The target is the biofilm development protein YmgB/AriR from Pantoea.

Target sequence: MKNNEHDISQEVLALVGRTVSQLLRREGTVMPEDLTKALQTMSEHTMEAKTRADCGELIIRLMKKMH

Starting minibinder sequence: MSVEEIVEIVKEMLDKGESIEKIASVLESFIREEVKKFAKSEEERIEISARIYYEVLKSLDPDKQRIFLAVMVAGAESSDDRVVGKVVLWHLLN

Backbone model:
């Protein structure tokens, strides 16, 4: 479907937002690599299959945009 | 007031070098009213807020986008991280 952002779990959205806020306060900028690192860490530590799948999907999409 | 009008107001404030806190205050006031009028759920509140921030962000050149990210975070200190997450993902993926 065309609306993939509507399917992303609330935990993953909150992680992305929290990561952005922290990086902006500390470093003044956010790079896509910073987000993929955070998503990979959540993927490795989560016990929920949907959260792991959402993280994986976002990592792939972010890496495609980096090209 | 419309979304198009607040976008222009925020752009002008950024061009004038208004403080991050003042810009955040103005924009948050507009978002609060839009949410009050139109949101019927927590999800809609997040979506409306994120959409307004995104409309401003995508109207800006890259230098102003960096400043506006700080505006968004300053205005979101007591708001939902999910709003910030949606805006940044939309920005990076679109």
């Amino acid at each position: 479907m065309k609306n993939n952002e509507h399917d992303i779990s609330q935990e993953v959205l909150a992680l992305v937002g929290r990561t952005v806020s922290q990086l902006l306060r500390r470093e003044g900028t956010v790079m896509p690599e910073d987000l993929t690192k955070a998503l990979q860490t959540m993927s490795e530590h989560t016990m929920e299959a949907k959260t792991r799948a959402d993280c994986g999907e976002l990592i792939i999409r972010l890496m495609k945009k980096m090209h | 007031m419309s979304v198009e009008e607040i976008v222009e107001i925020v752009k002008e404030m950024l061009d004038k070098g208004e403080s991050i806190e003042k810009i955040a205050s103005v924009l948050e006031s507009f978002i609060r009213e839009e949410v009050k009028k139109f949101a019927k759920s927590e999800e809609e509140r997040i979506e409306i807020s994120a959409r307004i921030y995104y409309e401003v962000l995508k109207s800006l050149d890259p230098d102003k986008q960096r400043i506006f990210l700080a505006v968004m975070v300053a205005g979101a200190e007591s708001s939902d991280d999910r709003v910030v997450g949606k805006v940044v993902l939309w920005h990076l993926l679109n």

All structures and binding effects described here are computational predictions, not measurements.

## Variant 1: N94V

N94V replaces the binder's C-terminal asparagine, a loop residue that grazes target K65. Predicted affinity is diminished relative to the starting design, which remains the template, the best design so far. V94 makes the same marginal contact, so the contacts do not explain the loss.

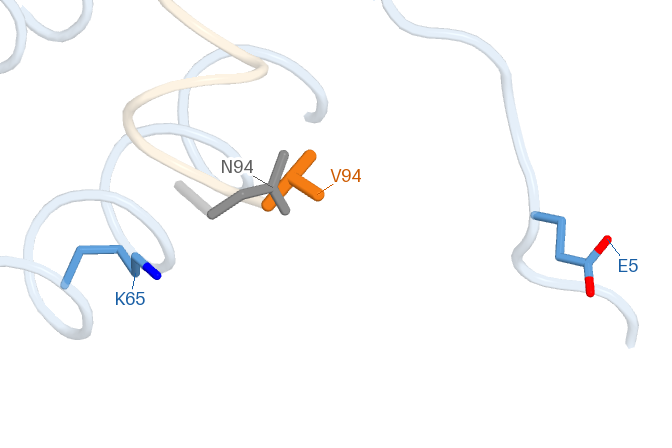
N94V near target E5 and K65, with the old side chain in gray, the new one in orange and target residues in blue. In every panel, a dashed line is a polar contact in that particular model; the description keeps to bonds found in a majority of the models.

## Variant 2: L93E

L93E places a charge in binder helix 5, where leucine rests against target R61 and L62. Set against the template, the variant shows inferior predicted binding. E93 forms a salt bridge with R61 but loses L62, suggesting that the ion pair does not compensate for leucine's nonpolar fit.

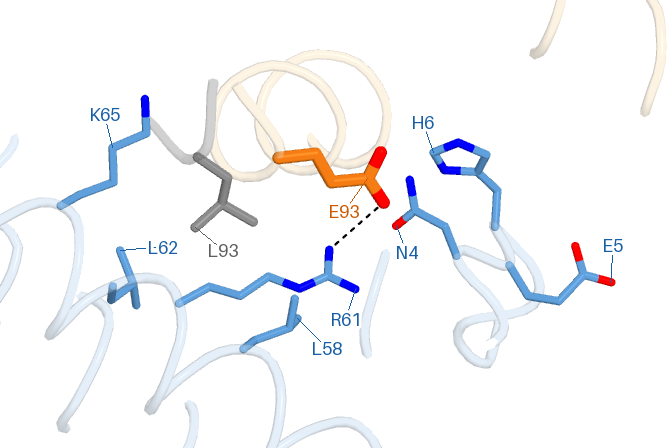
L93E among target residues including L58, R61, L62 and K65.

## Variant 3: R66K and L69Q

Both substitutions lie in binder helix 4, where R66 has no persistent target contact and L69 meets target L24. Predicted binding after the pair is about the same, and neither is kept. The polar Q69 only brushes L24, so close packing here may contribute little.

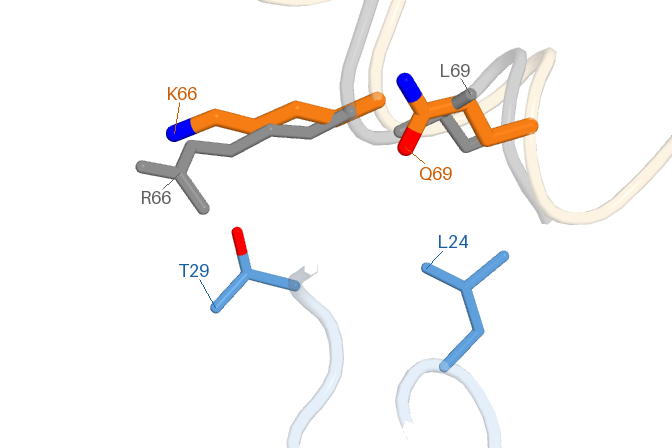
L69Q and R66K with target L24 and T29.

## Variant 4: V73A and R82Y

V73A shortens a helix 4 residue touching target S21, while R82Y replaces a helix 5 arginine that hydrogen-bonds to target Q10 and lies against Q10, L13 and A14. When both enter the template, predicted binding declines. A73 contacts target L24 instead, and Y82 loses the hydrogen bond and L13. The arginine's lost interactions may matter, although the two effects are not separated.

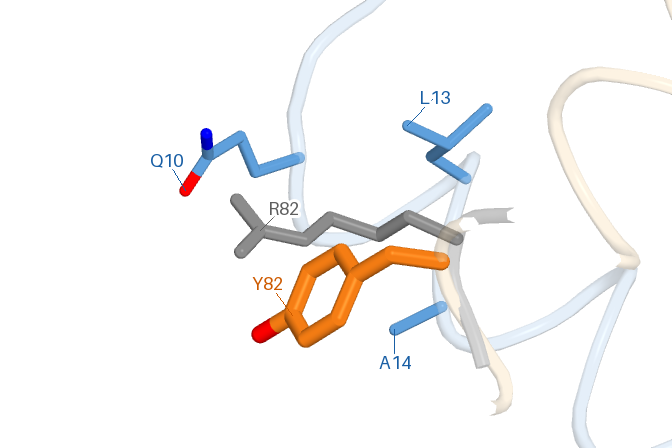
R82Y with target Q10, L13 and A14.

## Variant 5: L69M and W90K

L69M alters the helix 4 contact with target L24, and W90K replaces a helix 5 tryptophan resting on target E5. With both in place, the binder is predicted to bind better and becomes the template. M69 retains L24, whereas K90 has no stable target contact. Methionine may fit more easily, or lysine may suit the vicinity of acidic E5, but neither substitution is tested alone.

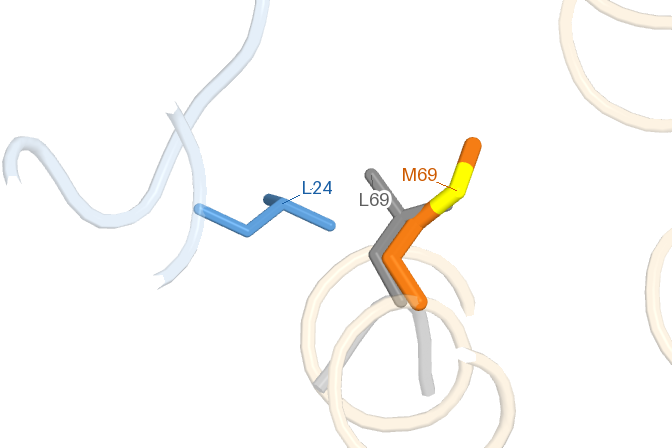
L69M beside target L24.

## Variant 6: E47D and L93M

E47D shortens a helix 3 residue with no lasting target contact, and L93M replaces the leucine against target R61 and L62. The pair registers a predicted affinity loss and is dropped. M93 keeps both partners and adds target L58, so the contacts offer no clear explanation. Methionine's flexibility could carry a cost, though E47D cannot be excluded.

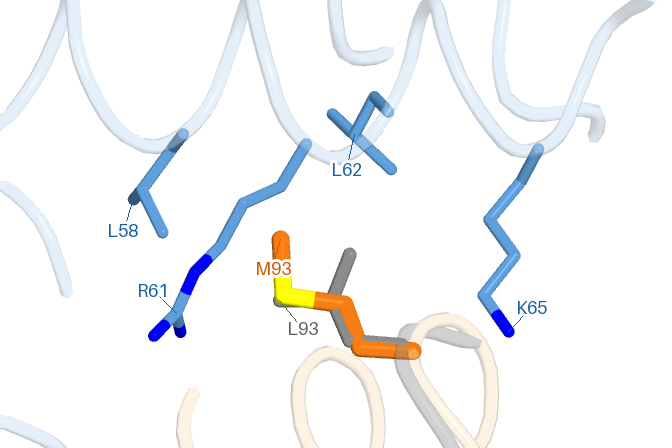
L93M with target L58, R61, L62 and K65.

## Variant 7: V88I

V88I enlarges a helix 5 residue lying against target V20. Predicted affinity is essentially retained, and the template keeps valine. I88 also sits on V20, and its extra carbon apparently adds little.

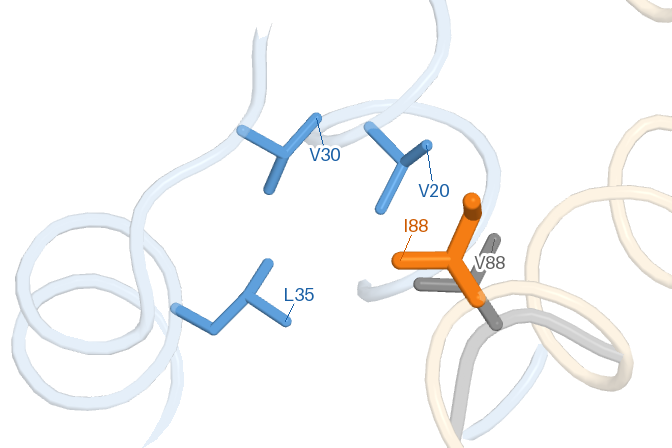
V88I with target V20, V30 and L35.

## Variant 8: L93I

L93I exchanges the leucine contacting target R61 and L62 for its isomer. Compared with the template, the variant has far inferior predicted binding. I93 keeps R61 but loses L62. Since size and hydrophobicity hardly change, shape is the likely cause: isoleucine branches nearer the backbone, which alters its reach and suits a helix less well.

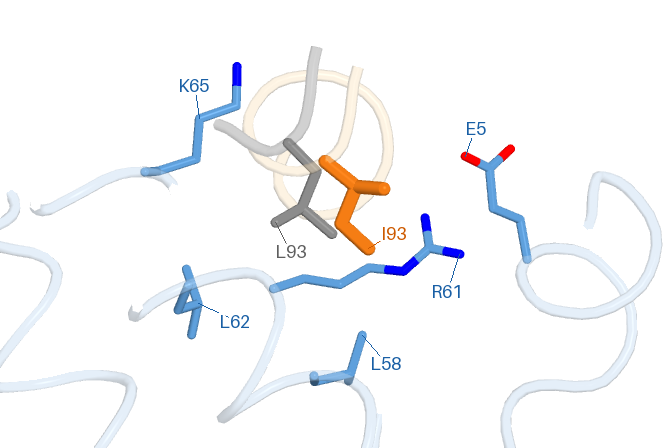
L93I with target E5, L58, R61, L62 and K65.

## Variant 9: E47R

E47R reverses the charge of a helix 3 residue that does not consistently touch the target. Modelled binding after the substitution is about the same, and the template stands. R47 likewise finds no regular partner, which probably explains the indifference to charge.

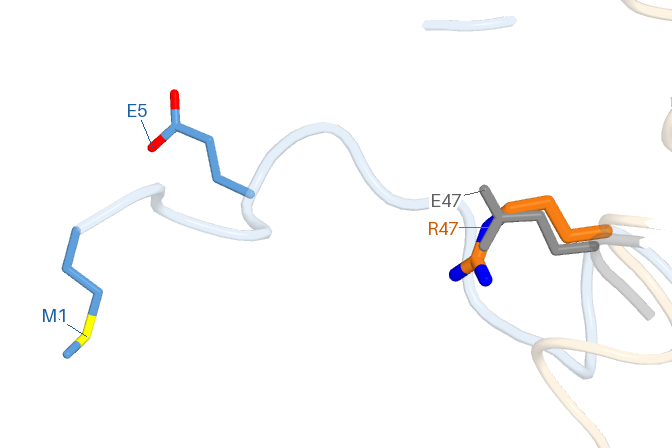
E47R with target M1 and E5.

## Variant 10: E47P

E47P puts proline in place of the same uninvolved glutamate. When it is introduced, predicted binding holds steady, and it is not adopted. P47 also lacks a sustained target contact. Proline often disrupts helices, but any distortion here seems to matter little to the interface.

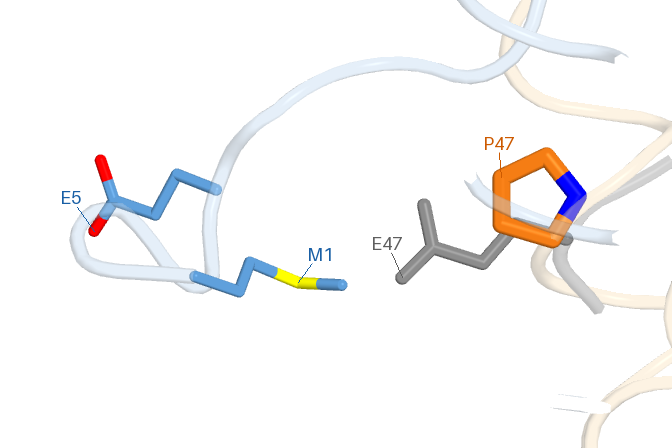
E47P with target M1 and E5.

## Variant 11: K86L

K86L replaces a helix 5 lysine that only skims target E5 and L13. With leucine in place, the binder is expected to bind better, and this becomes the template. L86 packs against both residues, and its nonpolar side chain plausibly suits L13. The pose also shifts: binder E47 reaches target H6, binder D81 hydrogen-bonds to target S21 and binder V88 meets target V30, while some other contacts lapse. The gain may therefore extend beyond local packing.

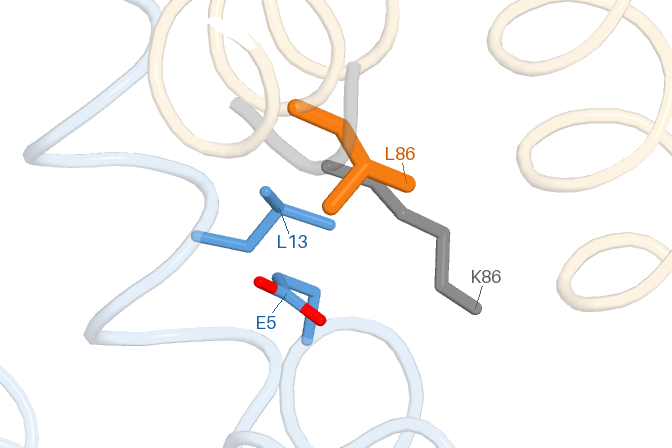
K86L with target E5 and L13.

## Variant 12: N94L

N94L replaces the terminal asparagine, still in slight contact with target K65. The prediction flags a large affinity loss, so asparagine stays. L94 has no stable partner, and the pose shifts, breaking the hydrogen bond to target S21 and contacts with target V30 and P32. Both nonpolar replacements fare worse, suggesting a preference for a polar terminus that its faint contact does not explain.

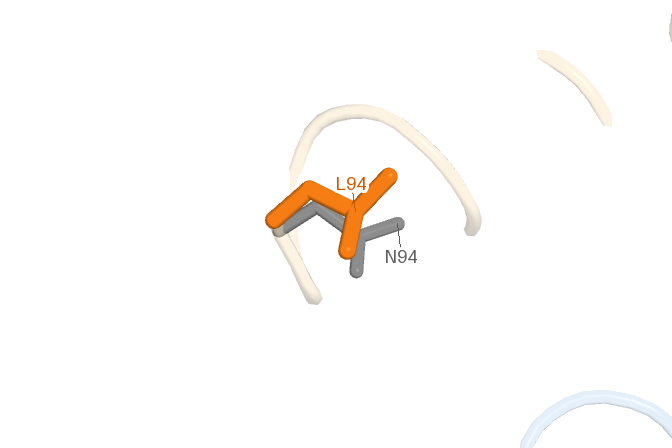
N94L with the old binder laid onto the new pose and no target residue near enough to draw.

## Variant 13: V84M and L92F

V84M and L92F enlarge two helix 5 residues: V84 lightly touches target V20, S21 and L24, and L92 sits against target P32 and L62. Predicted affinity is improved over the template, and both are carried forward. M84 packs against target G17 and V20, while F92 spans target V30, M31, P32, L35 and L62. Methionine may fill the space over the glycine and phenylalanine may cover the hydrophobic patch more fully, but their contributions are not separated.

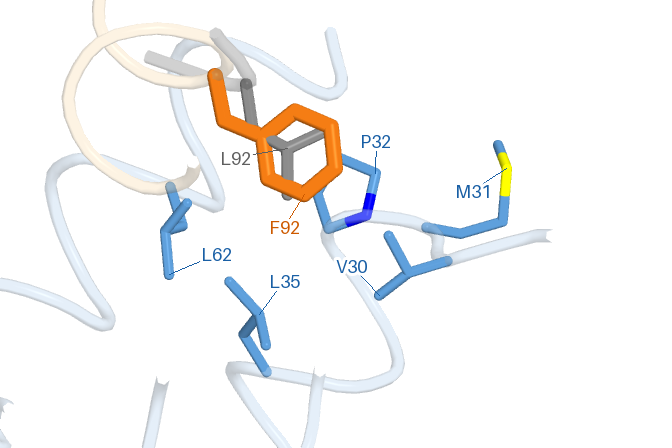
L92F with target V30, M31, P32, L35 and L62.

## Variant 14: E77K and V88I

E77K reverses a helix 4 charge with no persistent target contact, and V88I again changes the residue against target V20. Set against the template, the variant is practically indistinguishable in predicted binding and is not kept. K77 remains unengaged and I88 keeps V20, consistent with the earlier tolerance of isoleucine.

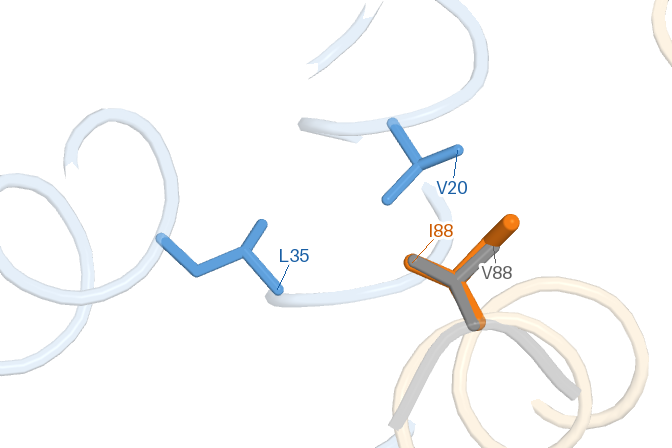
V88I with target V20 and L35.

## Variant 15: R82G

R82G removes the helix 5 side chain that hydrogen-bonds to target Q10 and lies along Q10, L13 and A14. Computed binding after the substitution is weaker, and arginine is retained. G82 barely reaches L13 and A14. As with tyrosine, the hydrogen bond and some packing disappear, suggesting that arginine's polar tip and long stem are both useful. Glycine may also loosen the helix.

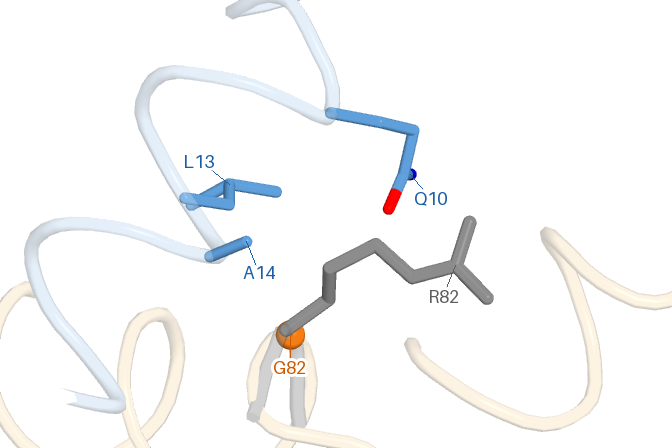
R82G with target Q10, L13 and A14.

## Variant 16: M84I and L89Y

In helix 5, M84I replaces the methionine on target G17 and V20, and L89Y the leucine on target V16 and L58. When both are introduced, predicted binding declines sharply, and the template stands. I84 keeps its partners, while Y89 leaves V16, contacts target I8, L58 and R61, and hydrogen-bonds to R61. Binder L86 loses target E5, and binder F92 loses target V30. The bulkier tyrosine may disturb neighboring packing, although M84I may share responsibility.

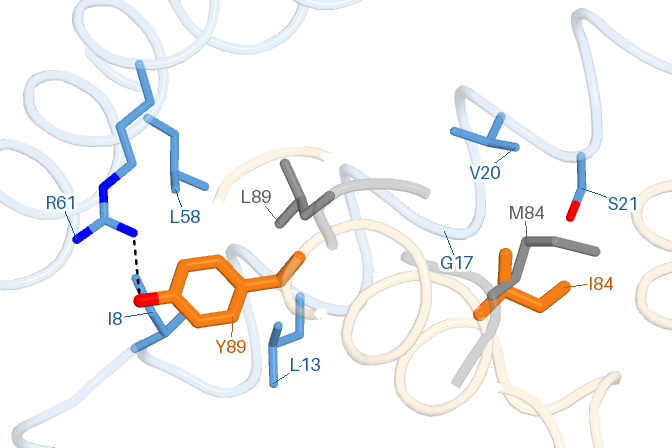
L89Y and M84I with target I8, L13, G17, V20, S21, L58 and R61.

## Final design and target preferences

The best design is variant 13, which carries L69M, V84M, K86L, W90K and L92F. It is predicted to bind far better than the starting design, with a confidently modelled interface.

Final sequence: MSVEEIVEIVKEMLDKGESIEKIASVLESFIREEVKKFAKSEEERIEISARIYYEVLKSLDPDKQRIFMAVMVAGAESSDDRVMGLVVLKHFLN

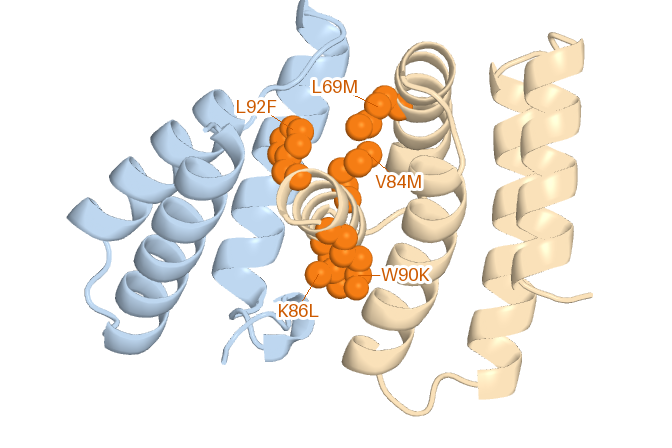
The final complex, with the target in pale blue, the binder in pale orange and side chains that differ from the start as orange spheres.

The predictions favor a largely nonpolar face on binder helix 5. This includes leucine at 86 against target E5 and L13, valine or isoleucine at 88 on target V20, leucine at 89 on target V16 and L58, and leucine at 93 on target R61 and L62. Methionine at 84, over target G17 and V20, and phenylalanine at 92, on the patch around target P32, are favored as a pair. So are methionine at 69, on target L24, and lysine at 90. Among polar binder residues, the predictions favor keeping R82, with its hydrogen bond to target Q10, and the terminal N94.

Binder positions 47, 66 and 77 offer no predicted gain in the variants tried. The predictions disfavor glutamate or isoleucine at 93, valine or leucine at 94 and glycine at 82, as well as the paired substitutions containing Y82, Y89 or M93. A new salt bridge or hydrogen bond appears to be a poor trade when it costs well-fitted nonpolar packing.